# A minibinder against an archaeal nucleotidyltransferase domain

The target is a polymerase beta nucleotidyltransferase domain-containing protein from Candidatus Pacearchaeota: MKQKPEKIIYDNQKLILNKIVDFIRTILNENVKEAYLFGSVVNGKFGKYAENYKSHEGSDIDLIVFIKNRKVPNNWKYLNTEKTFWKLYRAGKIEINGITHKVDALVVKNGEEEIARKSDIFKGKVLRLK

The starting design is an 84-residue helical minibinder: MTEEERRQKEMAQAFVDALGEFIERKGEENGPISASPIMLLKDMIKDIDEGATFEEIVQMALQREDLANDPEFQEFLRRFRASQ

The predicted pose of the binder on its target:
């Protein structure tokens, strides 16, 4: 089985984070009540793979959101799943240093907010955007 | 998309759903849901969207020693394979 290639961490993590924050604010709409970044982008480990891996060129941008009125932004593409407290959407993509980074949005299901807030996502480092 | 690719995608998606239920059940028994299993499921879903086969998705789960060495997970996997 093919393993993920090594990741080359970008030098300017704070600058990269600021660019990502600015971009994420453009893809949120009024139906997003709360939005948090988590994962490699907030932990200073954002970068590119040494070679492409299944059309992944670099780190994902991990976002978890709480929505109102059960209205996910129209241009977010649903990927899966129905069996957890969240649904995964592809919310966008941004090019940084010639590398395409995809935005993975975990949309918290209606009624599952307490479970989401108790998850290890929120026990780790997050950056609130809304 | 070929019929075999569709079948692989459907099987892998069903596995991710079943695994999600298994993980949430384990979390209820052992405390709060861990972010690590959430990231595993997220990565599986992304790879399925990009054409990963069912066996490739199973191997992602088995790369975690806590799952690979868990008798309950091995029984879950055995039952899932038998149901397909």
């Amino acid at each position: 089985m093919k393993q993920k290639p090594e990741k080359i961490i970008y030098d300017n993590q704070k600058l990269i984070l600021n660019k990502i924050v600015d971009f994420i604010r453009t893809i949120l709409n009024e139906n997003v009540k709360e939005a948090y970044l988590f994962g490699s982008v907030v932990n200073g480990k954002f970068g590119k793979y040494a070679e492409n891996y299944k059309s992944h060129e670099g780190s994902d941008i991990d976002l978890i959101v709480f929505i109102k009125n059960r209205k996910v932004p129209n241009n977010w593409k649903y990927l899966n799943t129905e069996k957890t407290f969240w649904k995964l959407y592809r919310a966008g993509k941004i090019e940084i240093n010639g590398i395409t980074h995809k935005v993975d949005a975990l949309v918290v299901k209606n009624g599952e907010e307490e479970i989401a807030r108790k998850s290890d996502i929120f026990k780790g480092k997050v950056l609130r955007l809304k | 998309m070929t019929e075999e690719e569709r079948r692989q995608k459907e099987m892998a998606q069903a596995f991710v759903d079943a695994l999600g239920e298994f993980i949430e059940r384990k979390g209820e028994e052992n405390g709060p849901i861990s972010a690590s299993p959430i990231m595993l499921l997220k990565d599986m879903i992304k790879d399925i969207d990009e054409g990963a086969t069912f066996e490739e998705i199973v191997q992602m789960a088995l790369q975690r020693e806590d799952l690979a060495n868990d008798p309950e997970f091995q029984e879950f996997l055995r039952r899932f394979r038998a149901s397909q």

The target site has a hydrophobic patch (L79, F85, W86, L88, I121) and an acidic cluster (D60, D62, D104), with F38 and several lysines also contributing. The binder's second helix lays I38, L41 and I45 on the patch and points K42 and K46 at the aspartates, while its first helix meets the target's T81–F85 loop. All structures and binding outcomes here are computational predictions, not measured results.

1. S34Y/K46H/E50N/Q59W ranks far lower than the starting design. The model cannot place this mutant reliably, so only the old contacts can guide us. Binder K46 forms salt bridges with target D60 and D104, and binder E50 with target K102. Mostly neutral histidine and neutral asparagine would give up those pairings, a plausible cost, although the two new aromatics could also matter.

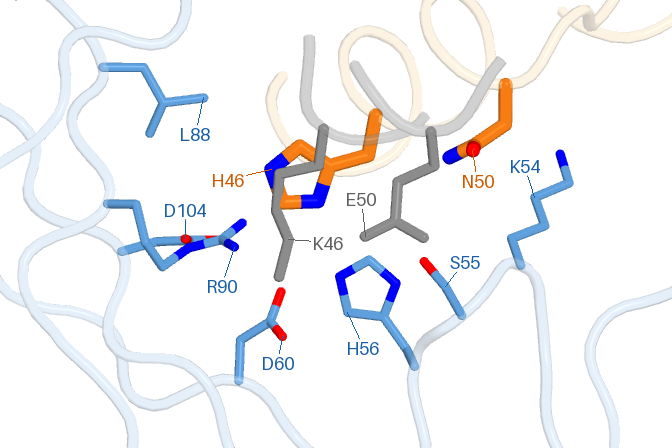
K46H and E50N, with old side chains gray, new ones orange and target residues blue, including S55, H56, D60 and D104. These views use one predicted model apiece and draw its polar contacts as dashes; the text counts only contacts that most of the models share.

2. Q13M is predicted to diminish binding sharply. In the starting design this first-helix glutamine only grazes target N80, yet the mutant has no dependable binding pose. So marginal a contact does not explain the drop.

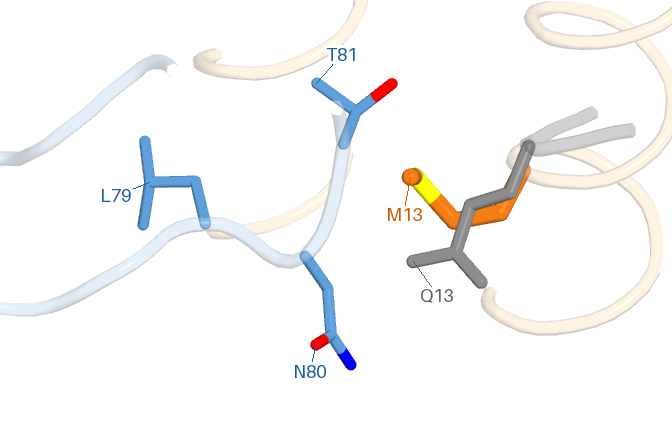
Q13M beside target L79, N80 and T81.

3. L41F/I45M/E50Q/Q59D is a much poorer predicted binder, and its placement is uncertain. Before the changes, binder L41 rests on target W86, and binder I45 nestles among target L79, N80, T81, W86 and L88. A larger ring and a longer, more flexible chain may fit this patch badly, but the altered charges at binder positions 50 and 59 are also suspects.

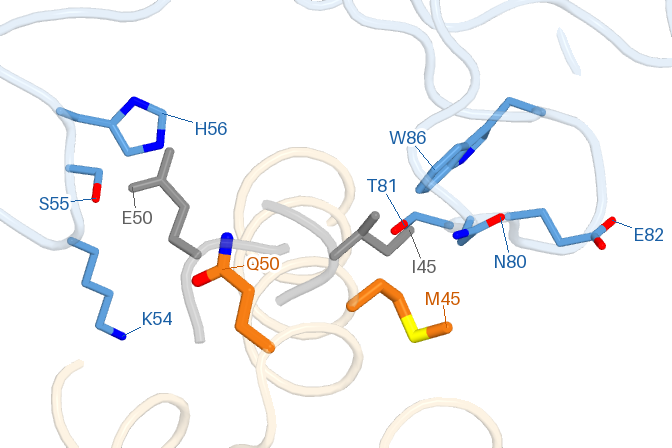
I45M and E50Q with target S55, H56, N80, T81 and W86.

4. I33L/I38V/L41F/D43T is far less likely to bind, by the model, which settles on no clear complex. Binder I38 normally lies against target F85, W86 and I121, so valine may leave a gap while phenylalanine crowds the neighboring turn. D43T removes a charge close to target D60, but also sacrifices a salt bridge to target K4. These effects cannot be separated.

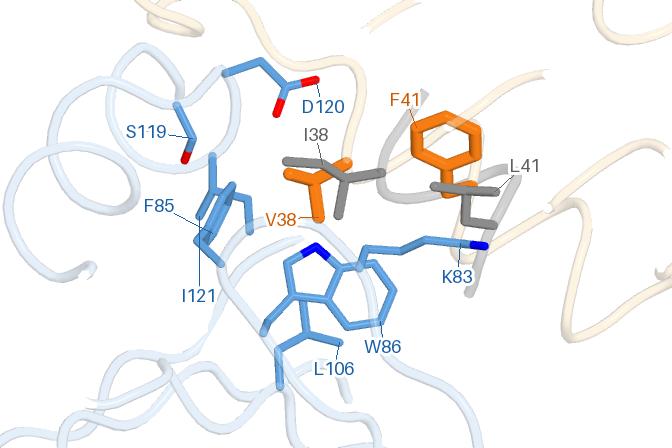
I38V and L41F with target F85, W86, L106 and I121.

5. Q13M/E24Q/P32S/A35L is predicted to boost binding and becomes the best design so far. In the loop before the binder's second helix, P32 makes no lasting contact, whereas serine hydrogen-bonds to target D120, K123 and the backbone of K118. Binder A35 only brushes target D120, while the longer leucine reaches the ring of target F38. Binder Q24 keeps the glutamate's hydrogen bond to the target F85 backbone and adds packing against T84. The new loop bonds and hydrophobic contact plausibly explain the gain, though neither is isolated. Q13M, now skimming target T81, is carried along despite its poor showing alone.

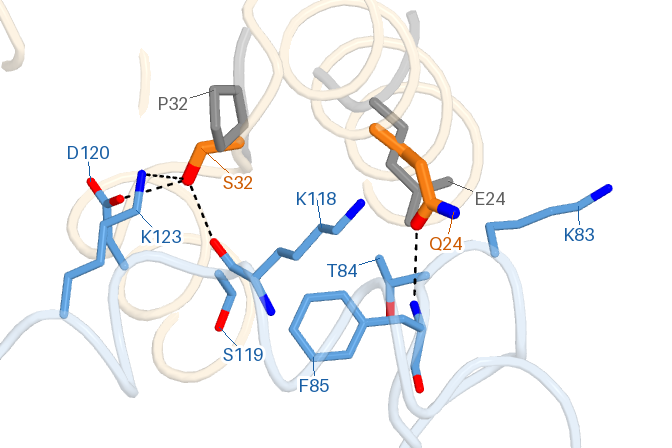
E24Q and P32S with target T84, F85, K118, D120 and K123.

6. S32V/L35A/D49E/E65P ranks far below the best design so far and yields no reliable pose. Valine lacks the hydroxyl that binder S32 offers the target around D120, and alanine shortens the side chain that reaches target F38. Binder D49 and E65 contribute little directly, though a proline at 65 could disturb the fourth helix.

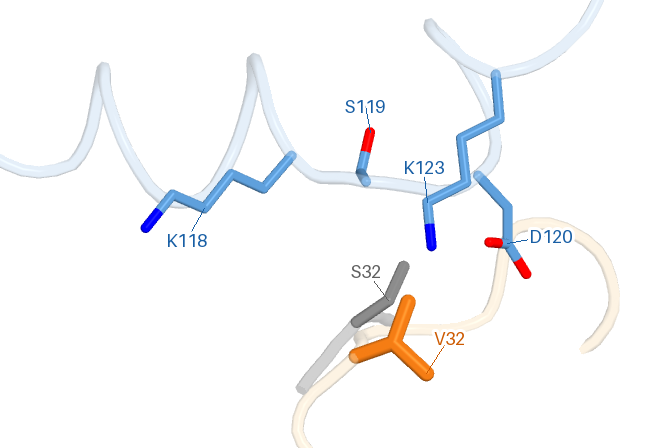
S32V beside target K118, S119, D120 and K123.

7. I33V is a better predicted binder and is carried forward. Like the isoleucine, this loop valine leans on target F85 and shares a backbone-to-backbone hydrogen bond with target D120. Elsewhere, binder E50 gains packing against target S55. The improvement belongs to this one change, but the local contacts do not reveal why; perhaps the smaller side chain lets the loop seat more comfortably.

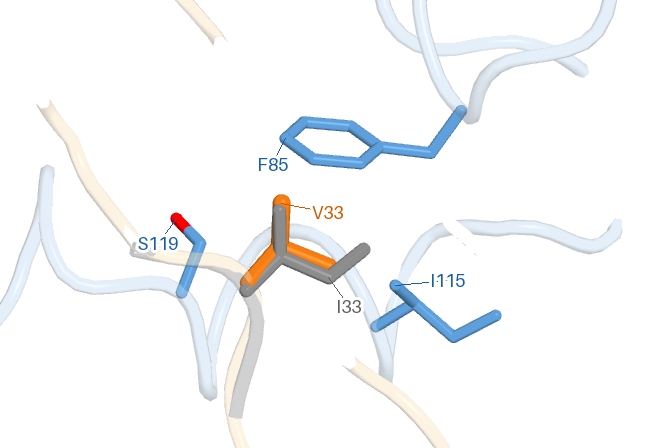
I33V with target F85, I115 and S119.

8. Q24F/L41F/I45H/E56D is computed to be strongly unfavorable, leaving the binding mode unresolved. Phenylalanine has no polar group to offer the target F85 backbone, which binder Q24 hydrogen-bonds. Rings also replace both aliphatic residues, L41 and I45, against target W86, and one of them is polar. Crowding and lost hydrogen bonding are both reasonable guesses.

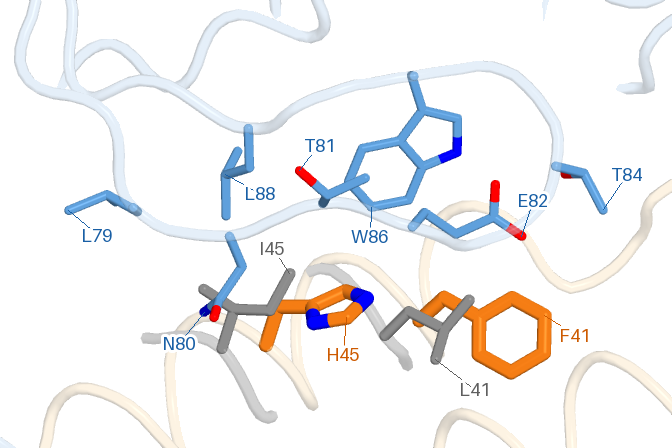
I45H and L41F with target L79, N80, W86 and L88.

9. M13T/S32D/K46H/E50H is a far poorer predicted binder, with no trustworthy docked structure. Histidine again replaces the binder lysine that pairs with target D60 and D104. Aspartate at binder position 32 would also put a negative charge beside target D120. Either could hurt, as could disturbing the contacts of binder M13 with target N80 and binder E50 with target S55.

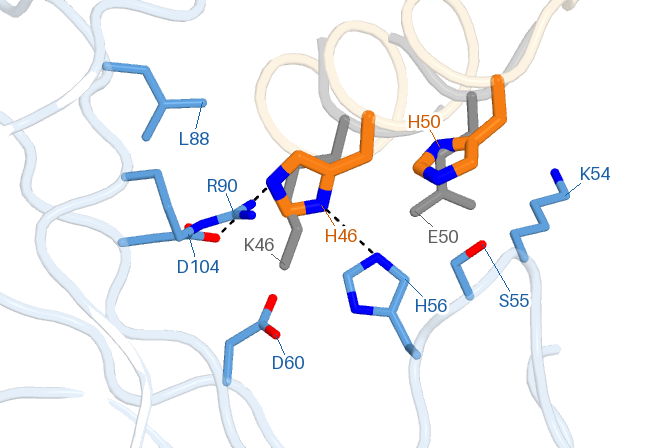
K46H and E50H with target S55, H56, D60, R90 and D104.

10. D17S/P37G/T53P/Q63D ranks higher and becomes the best design so far. None of these residues engages the target much, before or after: binder 17 skims target E82 and K83, 63 skims target M1, and 37 and 53 make no persistent contact. The visible gain is a salt bridge from the unchanged binder E56 to target K54. Removing a proline from the second helix and adding one to the following loop may adjust how the helices sit, but that is an inference.

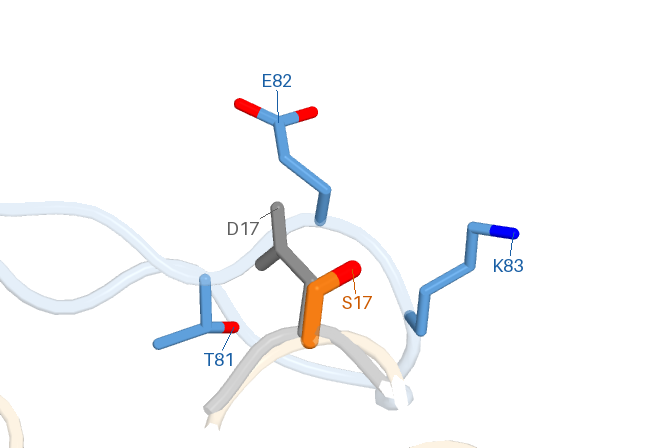
D17S beside target T81, E82 and K83.

11. E28F/S34H/K46Y/M60I is predicted to diminish binding greatly. Binder Y46 lies against target H56 and L79 and hydrogen-bonds to R90 and D104, but the lysine's salt bridges to target D60 and D104 are gone. Binder F28 and I60 gain packing on target I115 and M1, respectively, while H34 stays peripheral. Meanwhile binder S32 loses its bonds to the target backbone at K118 and D120, and binder I45 loses target T81. The added packing apparently cannot replace the charge pairing and loop bonds.

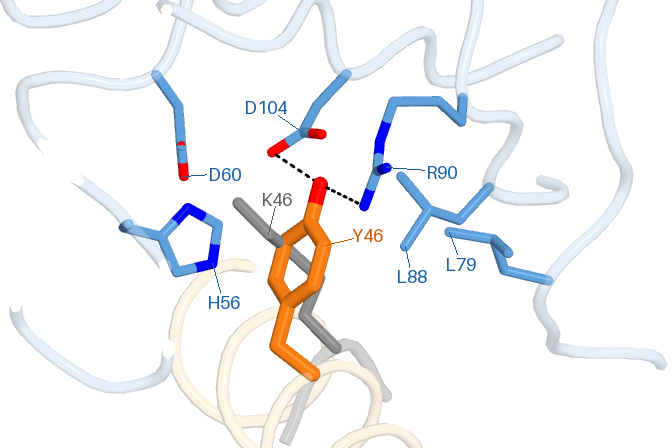
K46Y among target H56, D60, L79, R90 and D104.

12. M44A leaves predicted binding about the same and is not kept. Although this position is on the binder's second helix, neither methionine nor alanine contacts the target consistently. The neighboring I45 loses touch with target L79 and T81 at no evident cost, suggesting some tolerance in that part of its packing.

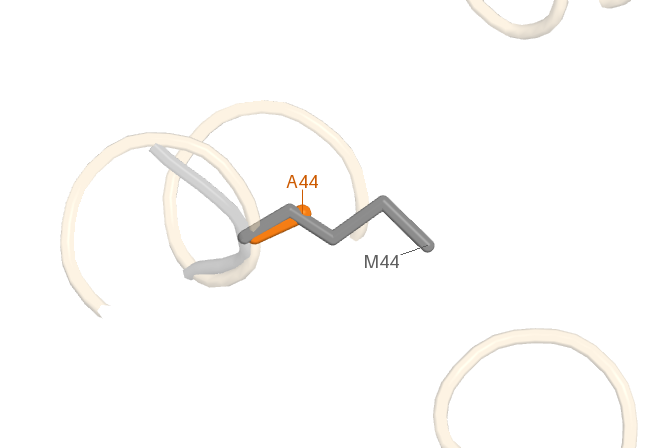
M44A, with no target residue near enough to be drawn.

13. M13V/L35A/D49A/E56K is less likely to bind, by the model. Binder A35 now lies against target D120 and I121, abandoning the leucine's contact with F38. E56K turns the salt bridge with target K54 into a close approach of two positive charges, although the new lysine touches target M1. Binder V13 loses target N80, and A49 loses a faint contact with target L79. Repulsion and reduced packing may share the blame.

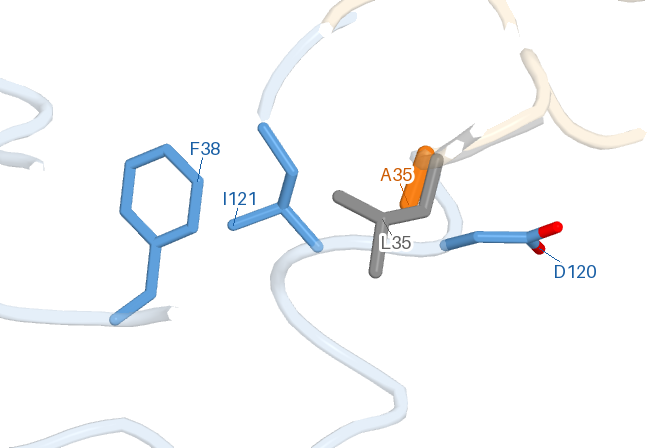
L35A with target F38, D120 and I121.

14. S32N/I38R/K42L/E50F ranks far lower, and the model finds no convincing way to dock it. Binder K42 bridges target D60, D62 and D104, which leucine cannot do. Conversely, arginine at binder position 38 would bring a charge against target F85, W86 and I121. Both look chemically mismatched, and the other two changes also put existing hydrogen bonds at risk.

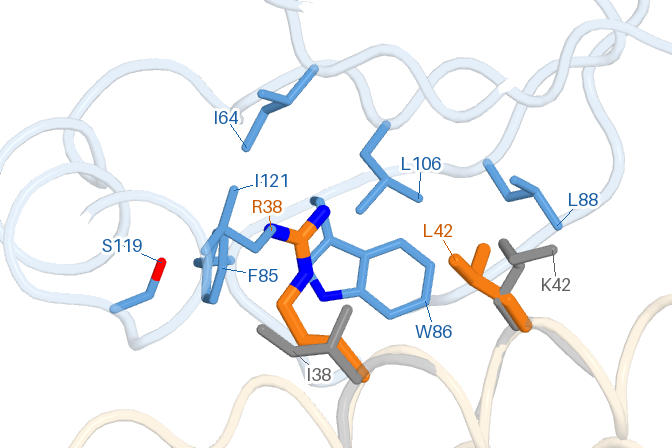
K42L and I38R, overlaid on the earlier design's pose, with target F85, W86, L88, L106 and I121.

15. S34T/I38T/M39L/D63N is computed to be highly unfavorable. The smaller, more polar T38 retains target W86 but loses F85 and I121. Binder L39 only glances off target F38, where methionine sits against it, and binder K46 loses its packing with target H56. Binder positions 34 and 63 remain marginal, so thinner hydrophobic contact along the second helix is the likeliest reason.

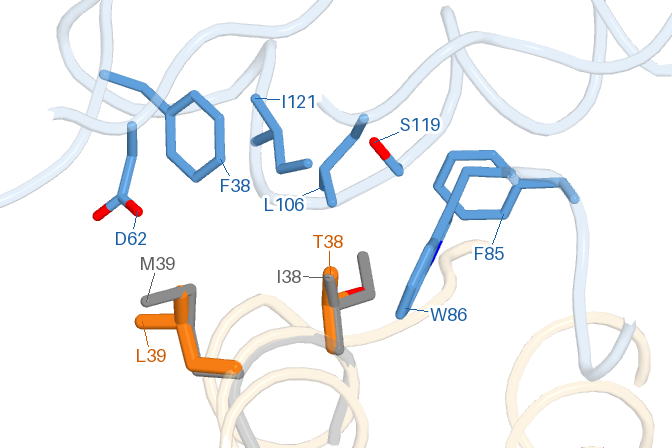
I38T and M39L with target F38, D62, F85, W86 and I121.

16. S32Y/L35Q/I45H/M60E is a much poorer predicted binder, with no well-defined position on the target. Polar side chains replace binder L35, on target F38, and binder I45, on the patch around target W86. A bulky tyrosine also replaces the small serine bonded to target D120. Any of these could be costly; binder M60 has no regular target contact to lose.

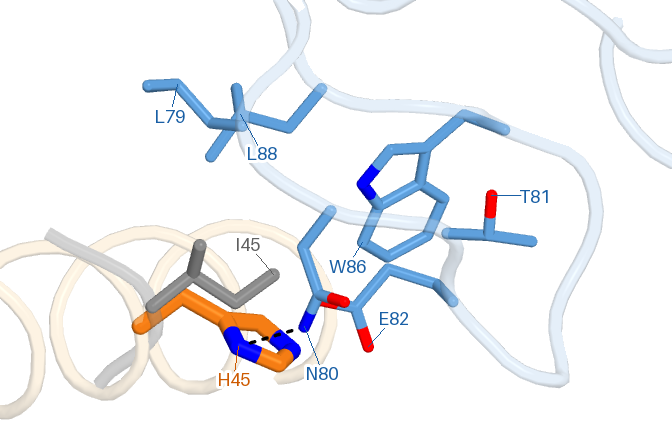
I45H with target L79, N80, T81, W86 and L88.

The best design overall is mutant 10, a far better predicted binder than the start, with a confidently modelled interface. It combines Q13M/E24Q/P32S/A35L, I33V and D17S/P37G/T53P/Q63D.

Its sequence is: MTEEERRQKEMAMAFVSALGEFIQRKGEENGSVSLSGIMLLKDMIKDIDEGAPFEEIVQMALDREDLANDPEFQEFLRRFRASQ

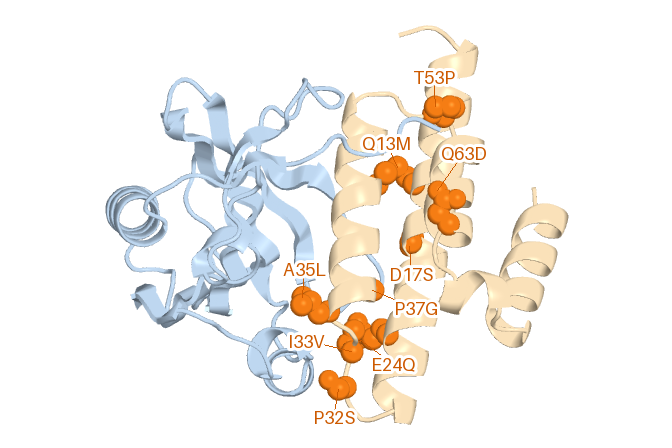
The final complex, with the target pale blue, the binder pale orange and side chains that differ from the start shown as orange spheres.

The predictions favor a helix that matches both halves of the site. Aliphatic I38, L41 and I45 on the binder cover the patch around target W86, and binder L35 and M39 cover target F38. Binder lysines at 42 and 46 answer the target's aspartate cluster. In the binder loop, the favored residues are a small hydrogen-bonding serine at 32, near target K118, D120 and K123, and valine at 33 against target F85. Around the rim, binder Q24 bonds to the target F85 backbone, binder E50 to target S55, and the acidic D47 and E56 pair with target K54.

The predictions disfavor mutants that remove either lysine, put polar residues or rings on the hydrophobic patch, replace S32, or set a positive charge beside target K54. Those changes all come in combinations, so they are patterns to be wary of, and their individual costs remain unknown.